The binder covers a surface with two parts on a cyclic nucleotide-binding domain-containing protein from Pseudomonadota: a largely hydrophobic helical face, and a neighbouring pocket among strands and loops. It is a 66-residue minibinder that lays two helices across the face and extends its C-terminal tail into the pocket. No assay has been run, so all structures and effects on binding here are model predictions.

Target sequence: MNSVLKLCQGLPEQRFAPAEVLLAEGGTDGKLYVLIEGEVEISKENIALHSQDDSGAIFGEISVLLNLPRTATVTATRPCRAYRIDDGAAFLRDHPDFAIHLSTLLARRLHSITGYLVDLKRQFADHADHFGLVDEVLDNLLYQQPWPLPDDTERYPQ

Starting binder: NNRRRRRERSFKKLRKLYDYYYRRIERARRRGDDDEAERLYEEFKSKFAALILHYLFSQQLLSFNV

Computed backbone of the complex, before any changes:
Amino acid sequence: MNSVLKLCQGLPEQRFAPAEVLLAEGGTDGKLYVLIEGEVEISKENIALHSQDDSGAIFGEISVLLNLPRTATVTATRPCRAYRIDDGAAFLRDHPDFAIHLSTLLARRLHSITGYLVDLKRQFADHADHFGLVDEVLDNLLYQQPWPLPDDTERYPQ
Amino acid sequence: NNRRRRRERSFKKLRKLYDYYYRRIERARRRGDDDEAERLYEEFKSKFAALILHYLFSQQLLSFNV
Repeated sequence: MNSVLKLCQGLPEQRFAPAEVLLAEGGTDGKLYVLIEGEVEISKENIALHSQDDSGAIFGEISVLLNLPRTATVTATRPCRAYRIDDGAAFLRDHPDFAIHLSTLLARRLHSITGYLVDLKRQFADHADHFGLVDEVLDNLLYQQPWPLPDDTERYPQ
Repeated sequence: NNRRRRRERSFKKLRKLYDYYYRRIERARRRGDDDEAERLYEEFKSKFAALILHYLFSQQLLSFNV
């Protein structure tokens, strides 16, 4: 059993048929899902961005952590089973082992993204990046993420 | 390793896309077609960012606010 799925034992399971929506763009329901089995598609403005079928994949964490509306839709593309967490914020406060797992995952992603972007910038350095094309794209990607909080100790109101 | 190979393939795709648009933008500029050059530039930015995002999602390095 996947280690994150062990942390979800006792949570209610929910089944989704193909085309059913797990999380909708613009939603604020505060839920988290942890995929047990199946496949989902992540889309924004009706544009498919990515498919995910990894057992233990977590959905909805960014909206819950940052207290923001969802910016993408998660839709089942095959029959799915998932653990449902109705109040993600409360669950993270009450389950530090799950919260540490999620924090480690996010830190690892940030580290890998940073390494990829540095390597990408190096790949284009020798071309003098005509028109500033690469730098502008990288700035756009960074702008789409919330800039670090003005004060690291400040929390957003709930 | 497999992660290094996937990374290199991603960079090859990005370089091909960059070279393709650079030459088309340059040709449009030589003809004095500034509107076409600007349209190609905006199209390049969109496609270049999309390839980067697709790679990051395929490696599960990026999660949209879902």

Every replacement is in the binder. Each variant is built on and compared with the incumbent, the best design so far, which at first is the starting binder.

Carrying Phe64Gly, the binder is predicted to bind like the incumbent. The tail's phenylalanine rests on target Leu49 and Ala72, whereas glycine only grazes target Arg109. Binder Leu53 gains a contact with target Trp147. The ring seems dispensable here, but the change is not kept.

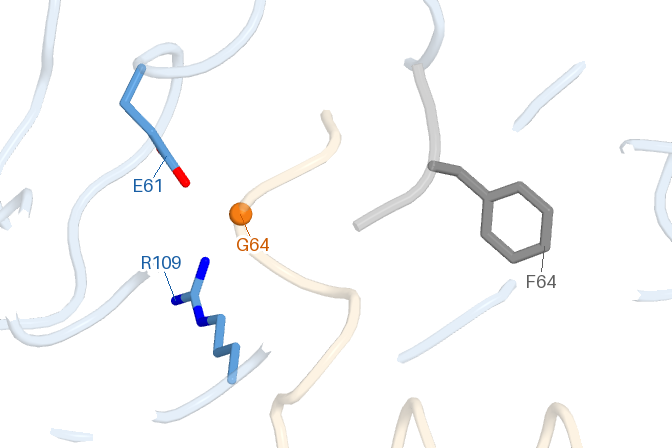
Phe64Gly near target Glu61 and Arg109, with the old binder laid onto the new pose; close-ups show old side chains in gray, new ones in orange and target residues in blue. Dashes in these pictures mark polar contacts in a single prediction; the text counts only contacts that most of the models share.

Judged against the incumbent, the Arg7Met + Tyr22Leu + Phe57His variant has a predicted hold that is neither firmer nor looser. In helix 1, Met7 still lies against target Tyr116 but gives up arginine's salt bridge to Asp119 and hydrogen bond to the Gly115 backbone. Leu22 keeps target His130 and Phe131 as partners, while His57 loses a backbone hydrogen bond to target His50. New hydrogen bonds from the tail may compensate.

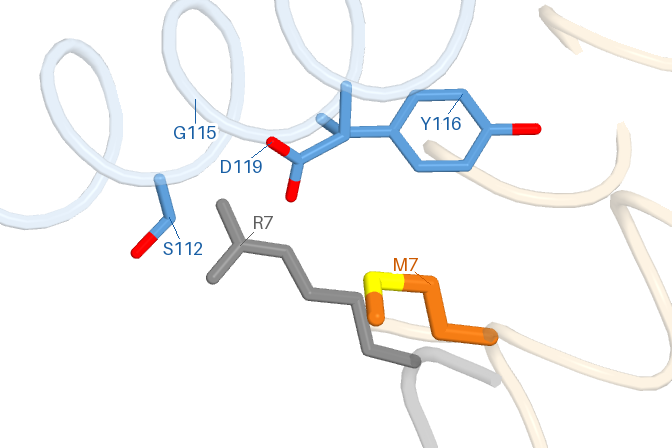
Arg7Met with target Ser112, Gly115, Tyr116 and Asp119.

With Ser10Gly + Leu56Lys + Asn65Lys, the binder is predicted to bind far more loosely, and no reliable pose emerges. In the incumbent, Ser10 and Leu56 both meet target Tyr116, and Asn65 hydrogen-bonds to target Ser63, Pro69 and Thr71. Glycine can weaken a helix and lysine brings charge to a hydrophobic contact, but the three effects cannot be separated.

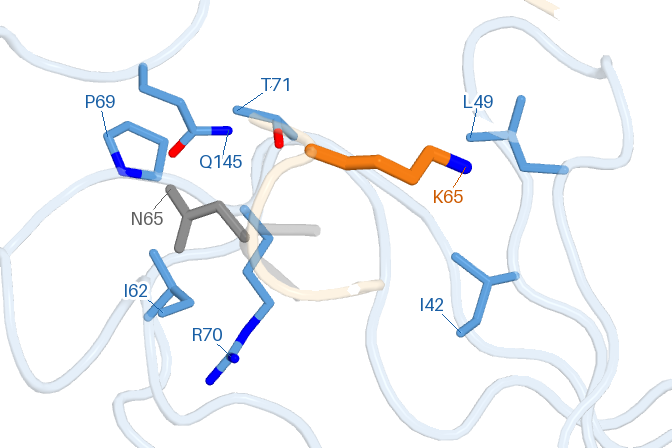
Asn65Lys laid onto the earlier pose, near target Ile62, Pro69, Arg70 and Thr71.

Introducing Phe48Tyr is expected to lower binding. Phe48, in helix 2, nestles among target Phe124, Val134 and Val137. The variant cannot be placed with confidence, but its only addition is a hydroxyl, which probably finds neither room nor a hydrogen-bond partner in this oily cluster.

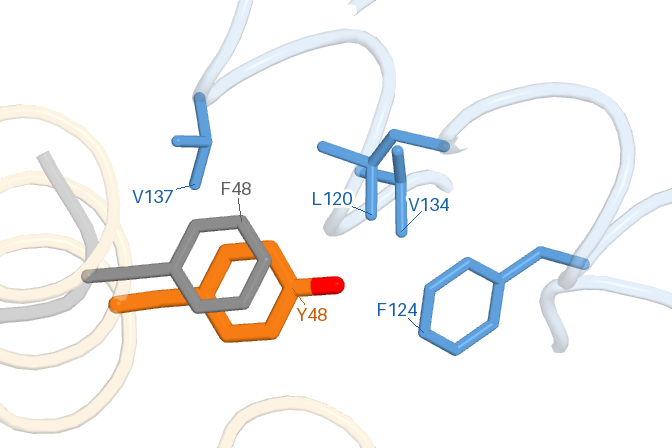
Phe48Tyr with target Leu120, Phe124, Val134 and Val137.

For Tyr18Trp + Gln60Arg + Asn65Trp, the predicted outcome is no change in affinity. Trp18 covers target Phe124 and Leu133 as tyrosine does. Arg60 trades glutamine's hydrogen bonds for a salt bridge to target Asp54. Trp65 loses the bonds to target Ser63 and Pro69 but retains the backbone pairing with Thr71, suggesting that the main chain matters more here than the asparagine side chain.

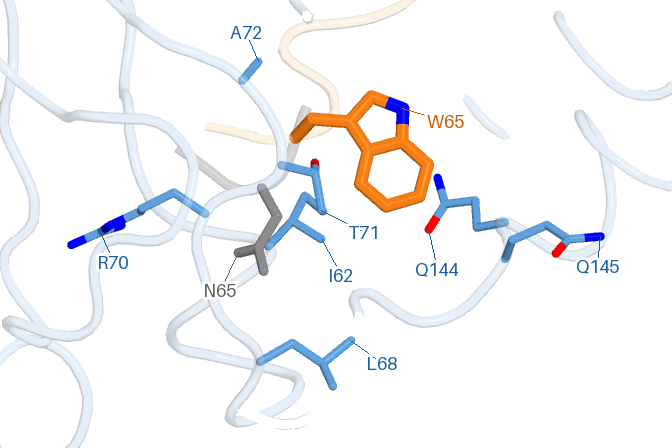
Asn65Trp with target Ile62, Leu68, Arg70, Thr71 and Ala72.

Carrying Arg15Thr + Tyr41Ile + Asn65His, the binder is modelled as binding on a par with the incumbent. Thr15 lacks arginine's hydrogen bonds to target Gln123 and His127. Ile41 stays against target Leu133 without tyrosine's bond to Glu136, and His65 preserves the backbone pairing with target Thr71. The lost polar contacts appear to be worth little overall.

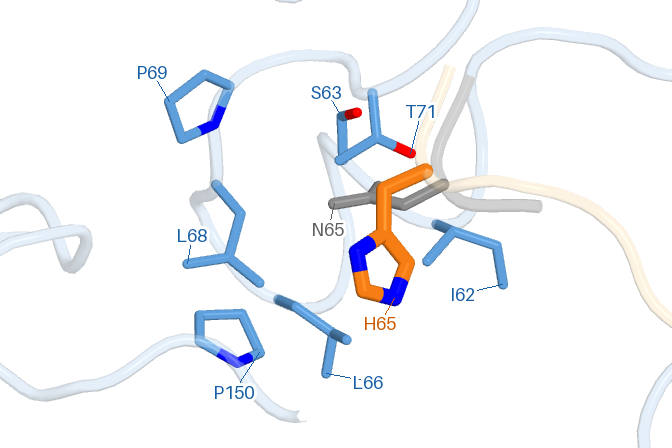
Asn65His with target Ile62, Ser63, Pro69 and Thr71.

Against the incumbent, the Gln60Trp + Leu62Glu + Phe64Trp variant has a looser predicted hold, and its position on the target is uncertain. Gln60 originally hydrogen-bonds to target Gln52 and Asp54, Leu62 brushes target Ile113, and Phe64 sits at the pocket. A pair of bulky indoles and a new charge may be more than the tail can accommodate.

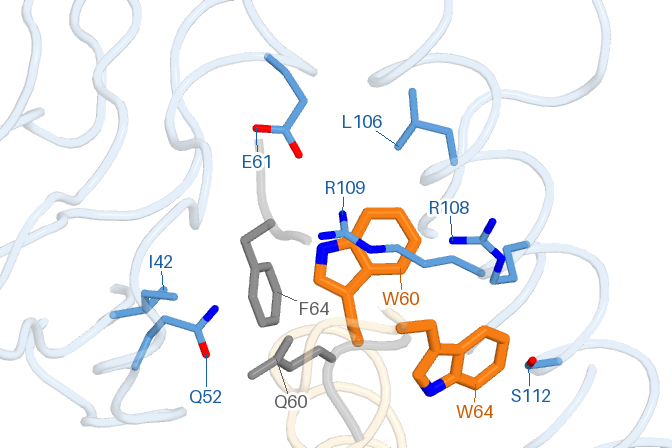
Phe64Trp and Gln60Trp laid onto the earlier pose, near target Ile42, Gln52, Glu61 and Arg109.

With Tyr41Phe + Leu56Val + Phe57Leu, the binder is computed to bind more loosely, with no dependable pose. Phe41 cannot make tyrosine's hydrogen bond to target Glu136, although the Ile41 variant manages without it. Val56 is shorter than the leucine that reaches target Tyr116 and less suited to a helix, making it a plausible cause. Position 57, whose backbone bonds to target His50 in the incumbent, could also contribute.

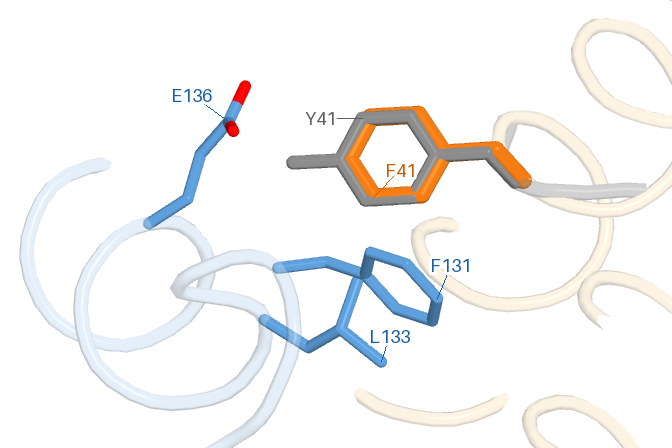
Tyr41Phe laid onto the earlier pose, with target Phe131, Leu133 and Glu136.

Introducing Tyr41Lys is predicted to raise binding, and this variant becomes the incumbent. Lysine gives up the hydrogen bond to target Glu136 but lies along Phe131 as well as Leu133, and binder Phe44 now reaches target Val134. No salt bridge from Lys41 appears, so the gain may come from its flexible hydrocarbon stem letting helix 2 settle more closely here.

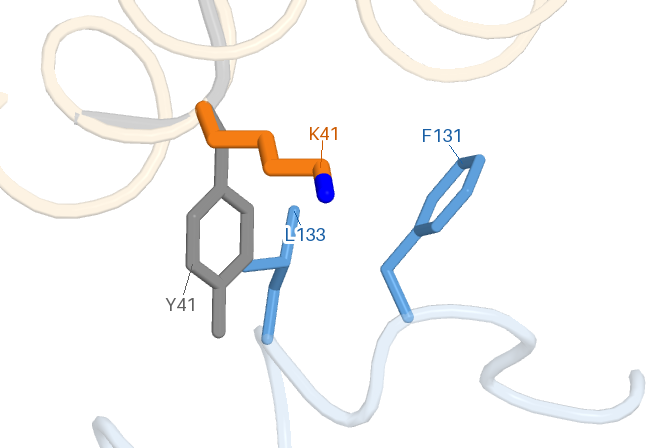
Tyr41Lys with target Phe131 and Leu133, the old binder laid onto the new pose.

For Glu26Phe + Phe57Ala + Gln60Gly, the prediction is a gain of affinity, and all three are carried forward. Phe26, like the glutamate, only skims target Phe131. Ala57 keeps the backbone hydrogen bond to target His50, and Gly60 drops the bond to target Gln52. Binder Phe64 shifts from target Ala72 to Ile42 and His50, and binder Ser10 leans on target Tyr116. Smaller residues where helix 2 meets the tail may let the tail seat better, though no replacement is tested alone.

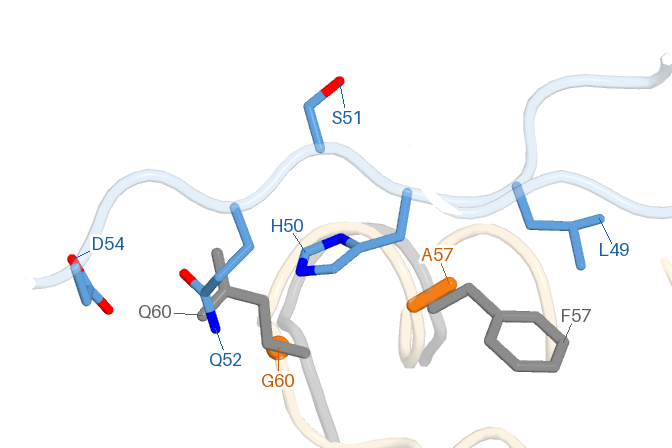
Gln60Gly and Phe57Ala with target Leu49, His50, Ser51, Gln52 and Asp54.

Carrying Leu56His, the binder is predicted to bind worse than the incumbent. Histidine touches the same target residues as leucine, Ile113 and Tyr116, but the tail's contacts thin: Leu61 leaves target Ser112, and Phe64 leaves target Ile42 and His50. A flat, polar ring probably fits this hydrophobic spot poorly and disturbs the chain beyond it.

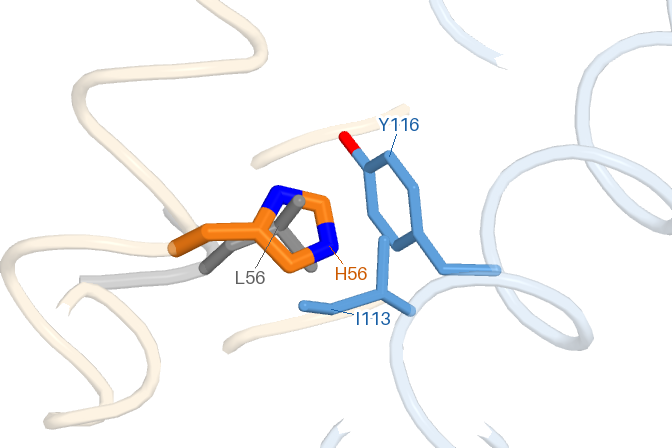
Leu56His with target Ile113 and Tyr116.

Judged against the incumbent, the Arg29Val + Lys45Asp + Ala49Leu variant's modelled hold is looser. Asp45 replaces lysine's salt bridge to target Glu136 with a close approach of two negative charges. Val29 scarcely reaches target Phe131, which arginine lies against, while Leu49 gains target Leu141. Repulsion is the likeliest explanation, though it is not isolated.

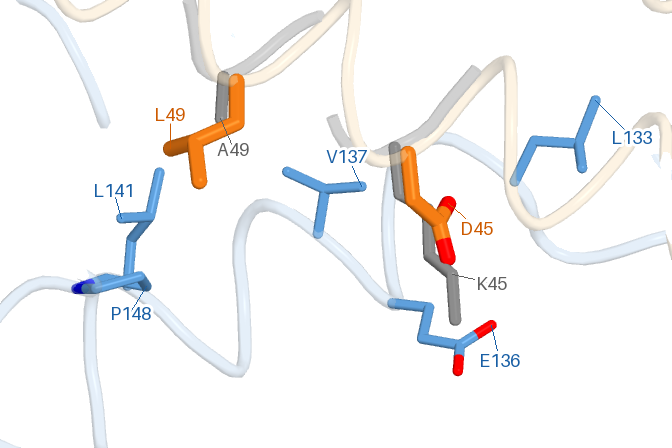
Lys45Asp and Ala49Leu with target Leu133, Glu136, Val137 and Leu141.

With Lys45Leu + Tyr55Phe + Phe64Pro, the binder is expected to bind far more loosely. Leu45 stays beside target Glu136 and Val137 but cannot form the salt bridge. Phe55 still meets target Tyr116. Pro64 remains at the pocket, but neighbouring Asn65 loses its hydrogen bond to the backbone of target Ser63. The missing charge and a stiffened tail could both contribute.

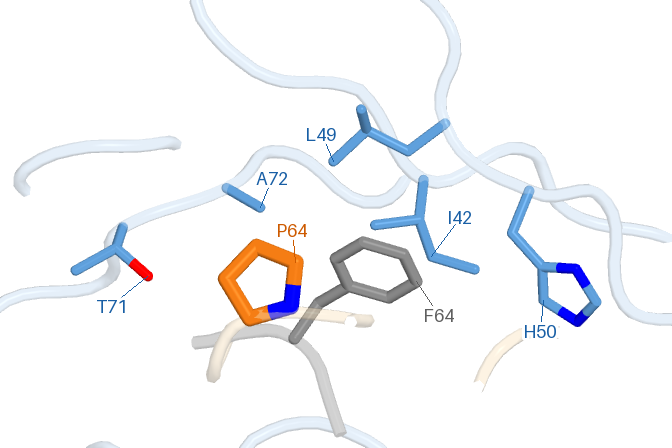
Phe64Pro with target Ile42, Leu49, His50, Thr71 and Ala72.

Introducing Tyr22Glu + Tyr55Phe + Ala57Val lowers predicted binding. Glu22 gives up most of tyrosine's contact with target His130 and Phe131, Phe55 stays on target Tyr116, and Val57 exchanges the backbone bond to target His50 for contact with Leu49. Binder Phe64 slips off target Ile42 and His50. The branched valine may displace the tail, though Tyr55Phe, shared with the previous variant, is also suspect.

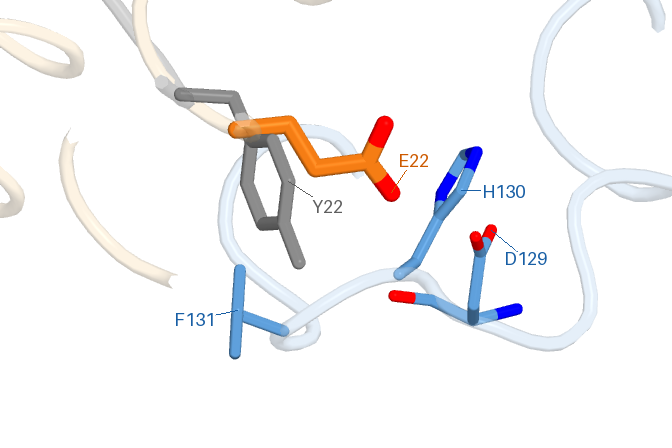
Tyr22Glu with target Asp129, His130 and Phe131.

For Arg7Ile + Tyr22Lys + Phe64His, the computed affinity is essentially unchanged. Ile7 keeps target Tyr116 without the salt bridge to Asp119, Lys22 retains only target Phe131, and His64 only target Leu49. Binder Phe26 moves onto target Phe131, perhaps offsetting these losses. All three positions appear forgiving.

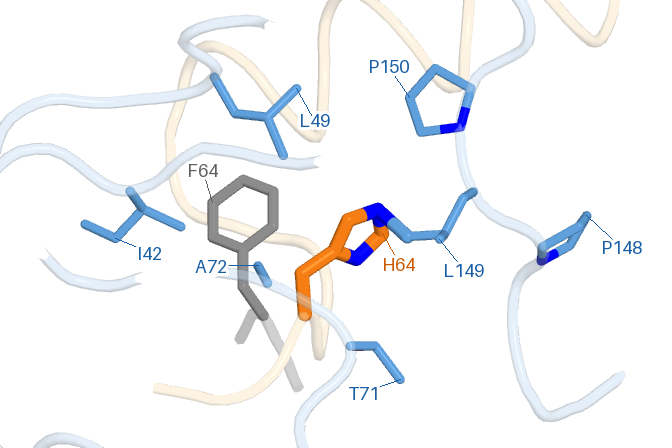
Phe64His with target Ile42, Leu49, Thr71 and Ala72.

Carrying Phe44Tyr, the binder is predicted to bind less well than the incumbent. Phenylalanine in helix 2 touches target Leu133 and Val134, but tyrosine keeps only Leu133, and binder Tyr18 loses its hydrogen bond to the backbone of target His130. As at position 48, an added hydroxyl seems to upset close hydrophobic packing.

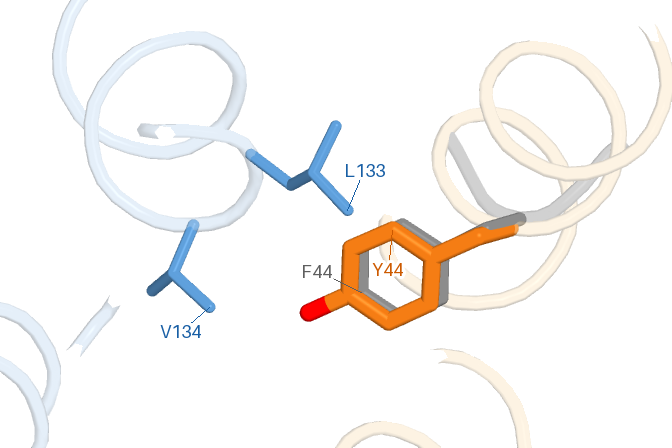
Phe44Tyr with target Leu133 and Val134.

Compared with the incumbent, the Arg7Lys + Leu62Val + Phe64Asp variant's predicted hold is about the same. Lys7 preserves the salt bridge to target Asp119, and Val62 is as peripheral as leucine. Asp64 abandons the ring's hydrophobic contacts and approaches the like charge of target Glu61. The contacts do not explain why this costs so little.

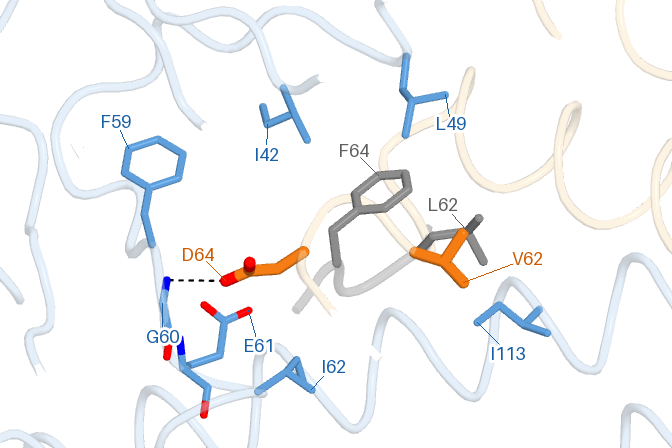
Phe64Asp and Leu62Val with target Ile42, Leu49, Glu61 and Ile113.

With Arg15Phe + Tyr22Asp + Arg29Glu, the binder is predicted to bind more tightly, and the variant takes over as incumbent. Arg15 by now touches only target Phe124, whereas Phe15 spreads over Gln123, Phe124 and His127. Asp22 makes only glancing contact with target His130 and Phe131, and Glu29 stays against Phe131. The broader aromatic contact is an appealing explanation, but the shift toward negative charge could also matter.

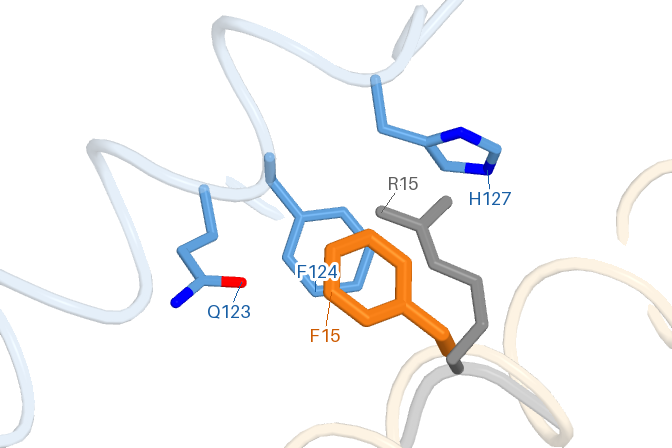
Arg15Phe with target Gln123, Phe124 and His127.

Introducing Ser46Tyr is expected to lower binding. Neither residue at this helix 2 position makes a lasting target contact. In the tail, Gly60 and Ser63 lose hydrogen bonds to target Arg109, while a few contacts appear elsewhere. Any effect seems indirect, and the local contacts do not account for it.

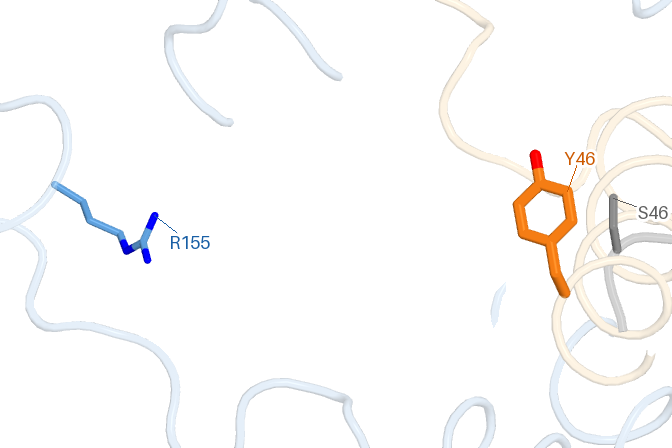
Ser46Tyr with target Arg155.

The best design overall carries Arg15Phe + Tyr22Asp + Glu26Phe + Arg29Glu + Tyr41Lys + Phe57Ala + Gln60Gly. It is predicted to bind far better than the starting binder, with a confidently modelled interface.

Final binder: NNRRRRRERSFKKLFKLYDYYDRRIFRAERRGDDDEAERLKEEFKSKFAALILHYLASQGLLSFNV

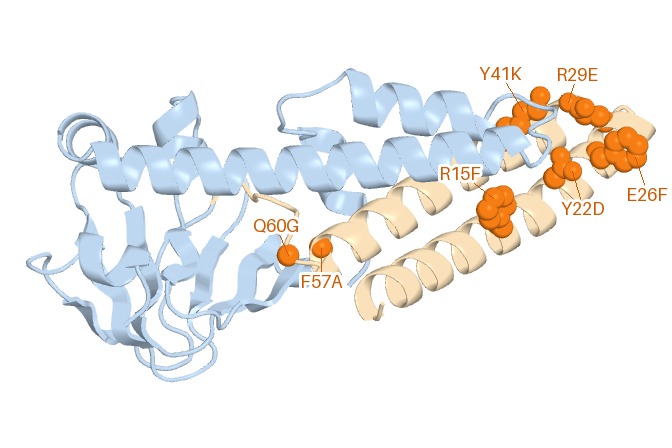
The final complex, with the target in pale blue, the binder in pale orange and side chains that differ from the start as orange spheres.

The predictions favor a binder that meets the target's helical face with closely fitting nonpolar side chains. Binder Phe44 and Phe48 cover the patch formed by target Phe124, Leu133, Val134 and Val137, and Leu56 sits against target Ile113 and Tyr116. Tyrosine at 44 or 48, or histidine at 56, is enough to weaken predicted binding. Binder Phe11, Leu14 and Ile52 surround target Leu120, although their importance is untested.

Around that core, the models favor lysine at binder position 41 beside target Leu133. With less certainty, because these changes come in groups, they favor keeping Lys45 opposite target Glu136, phenylalanine at 15 against target Phe124 and His127, and small residues at 57 and 60. The tail's backbone pairing with target Thr71 survives different side chains at 65, and binder positions 7, 22 and 64 accept varied chemistry. The changes to avoid are added polarity in the hydrophobic core and tyrosine at 46, and probably also an acid facing target Glu136, or proline or crowded tryptophans in the tail.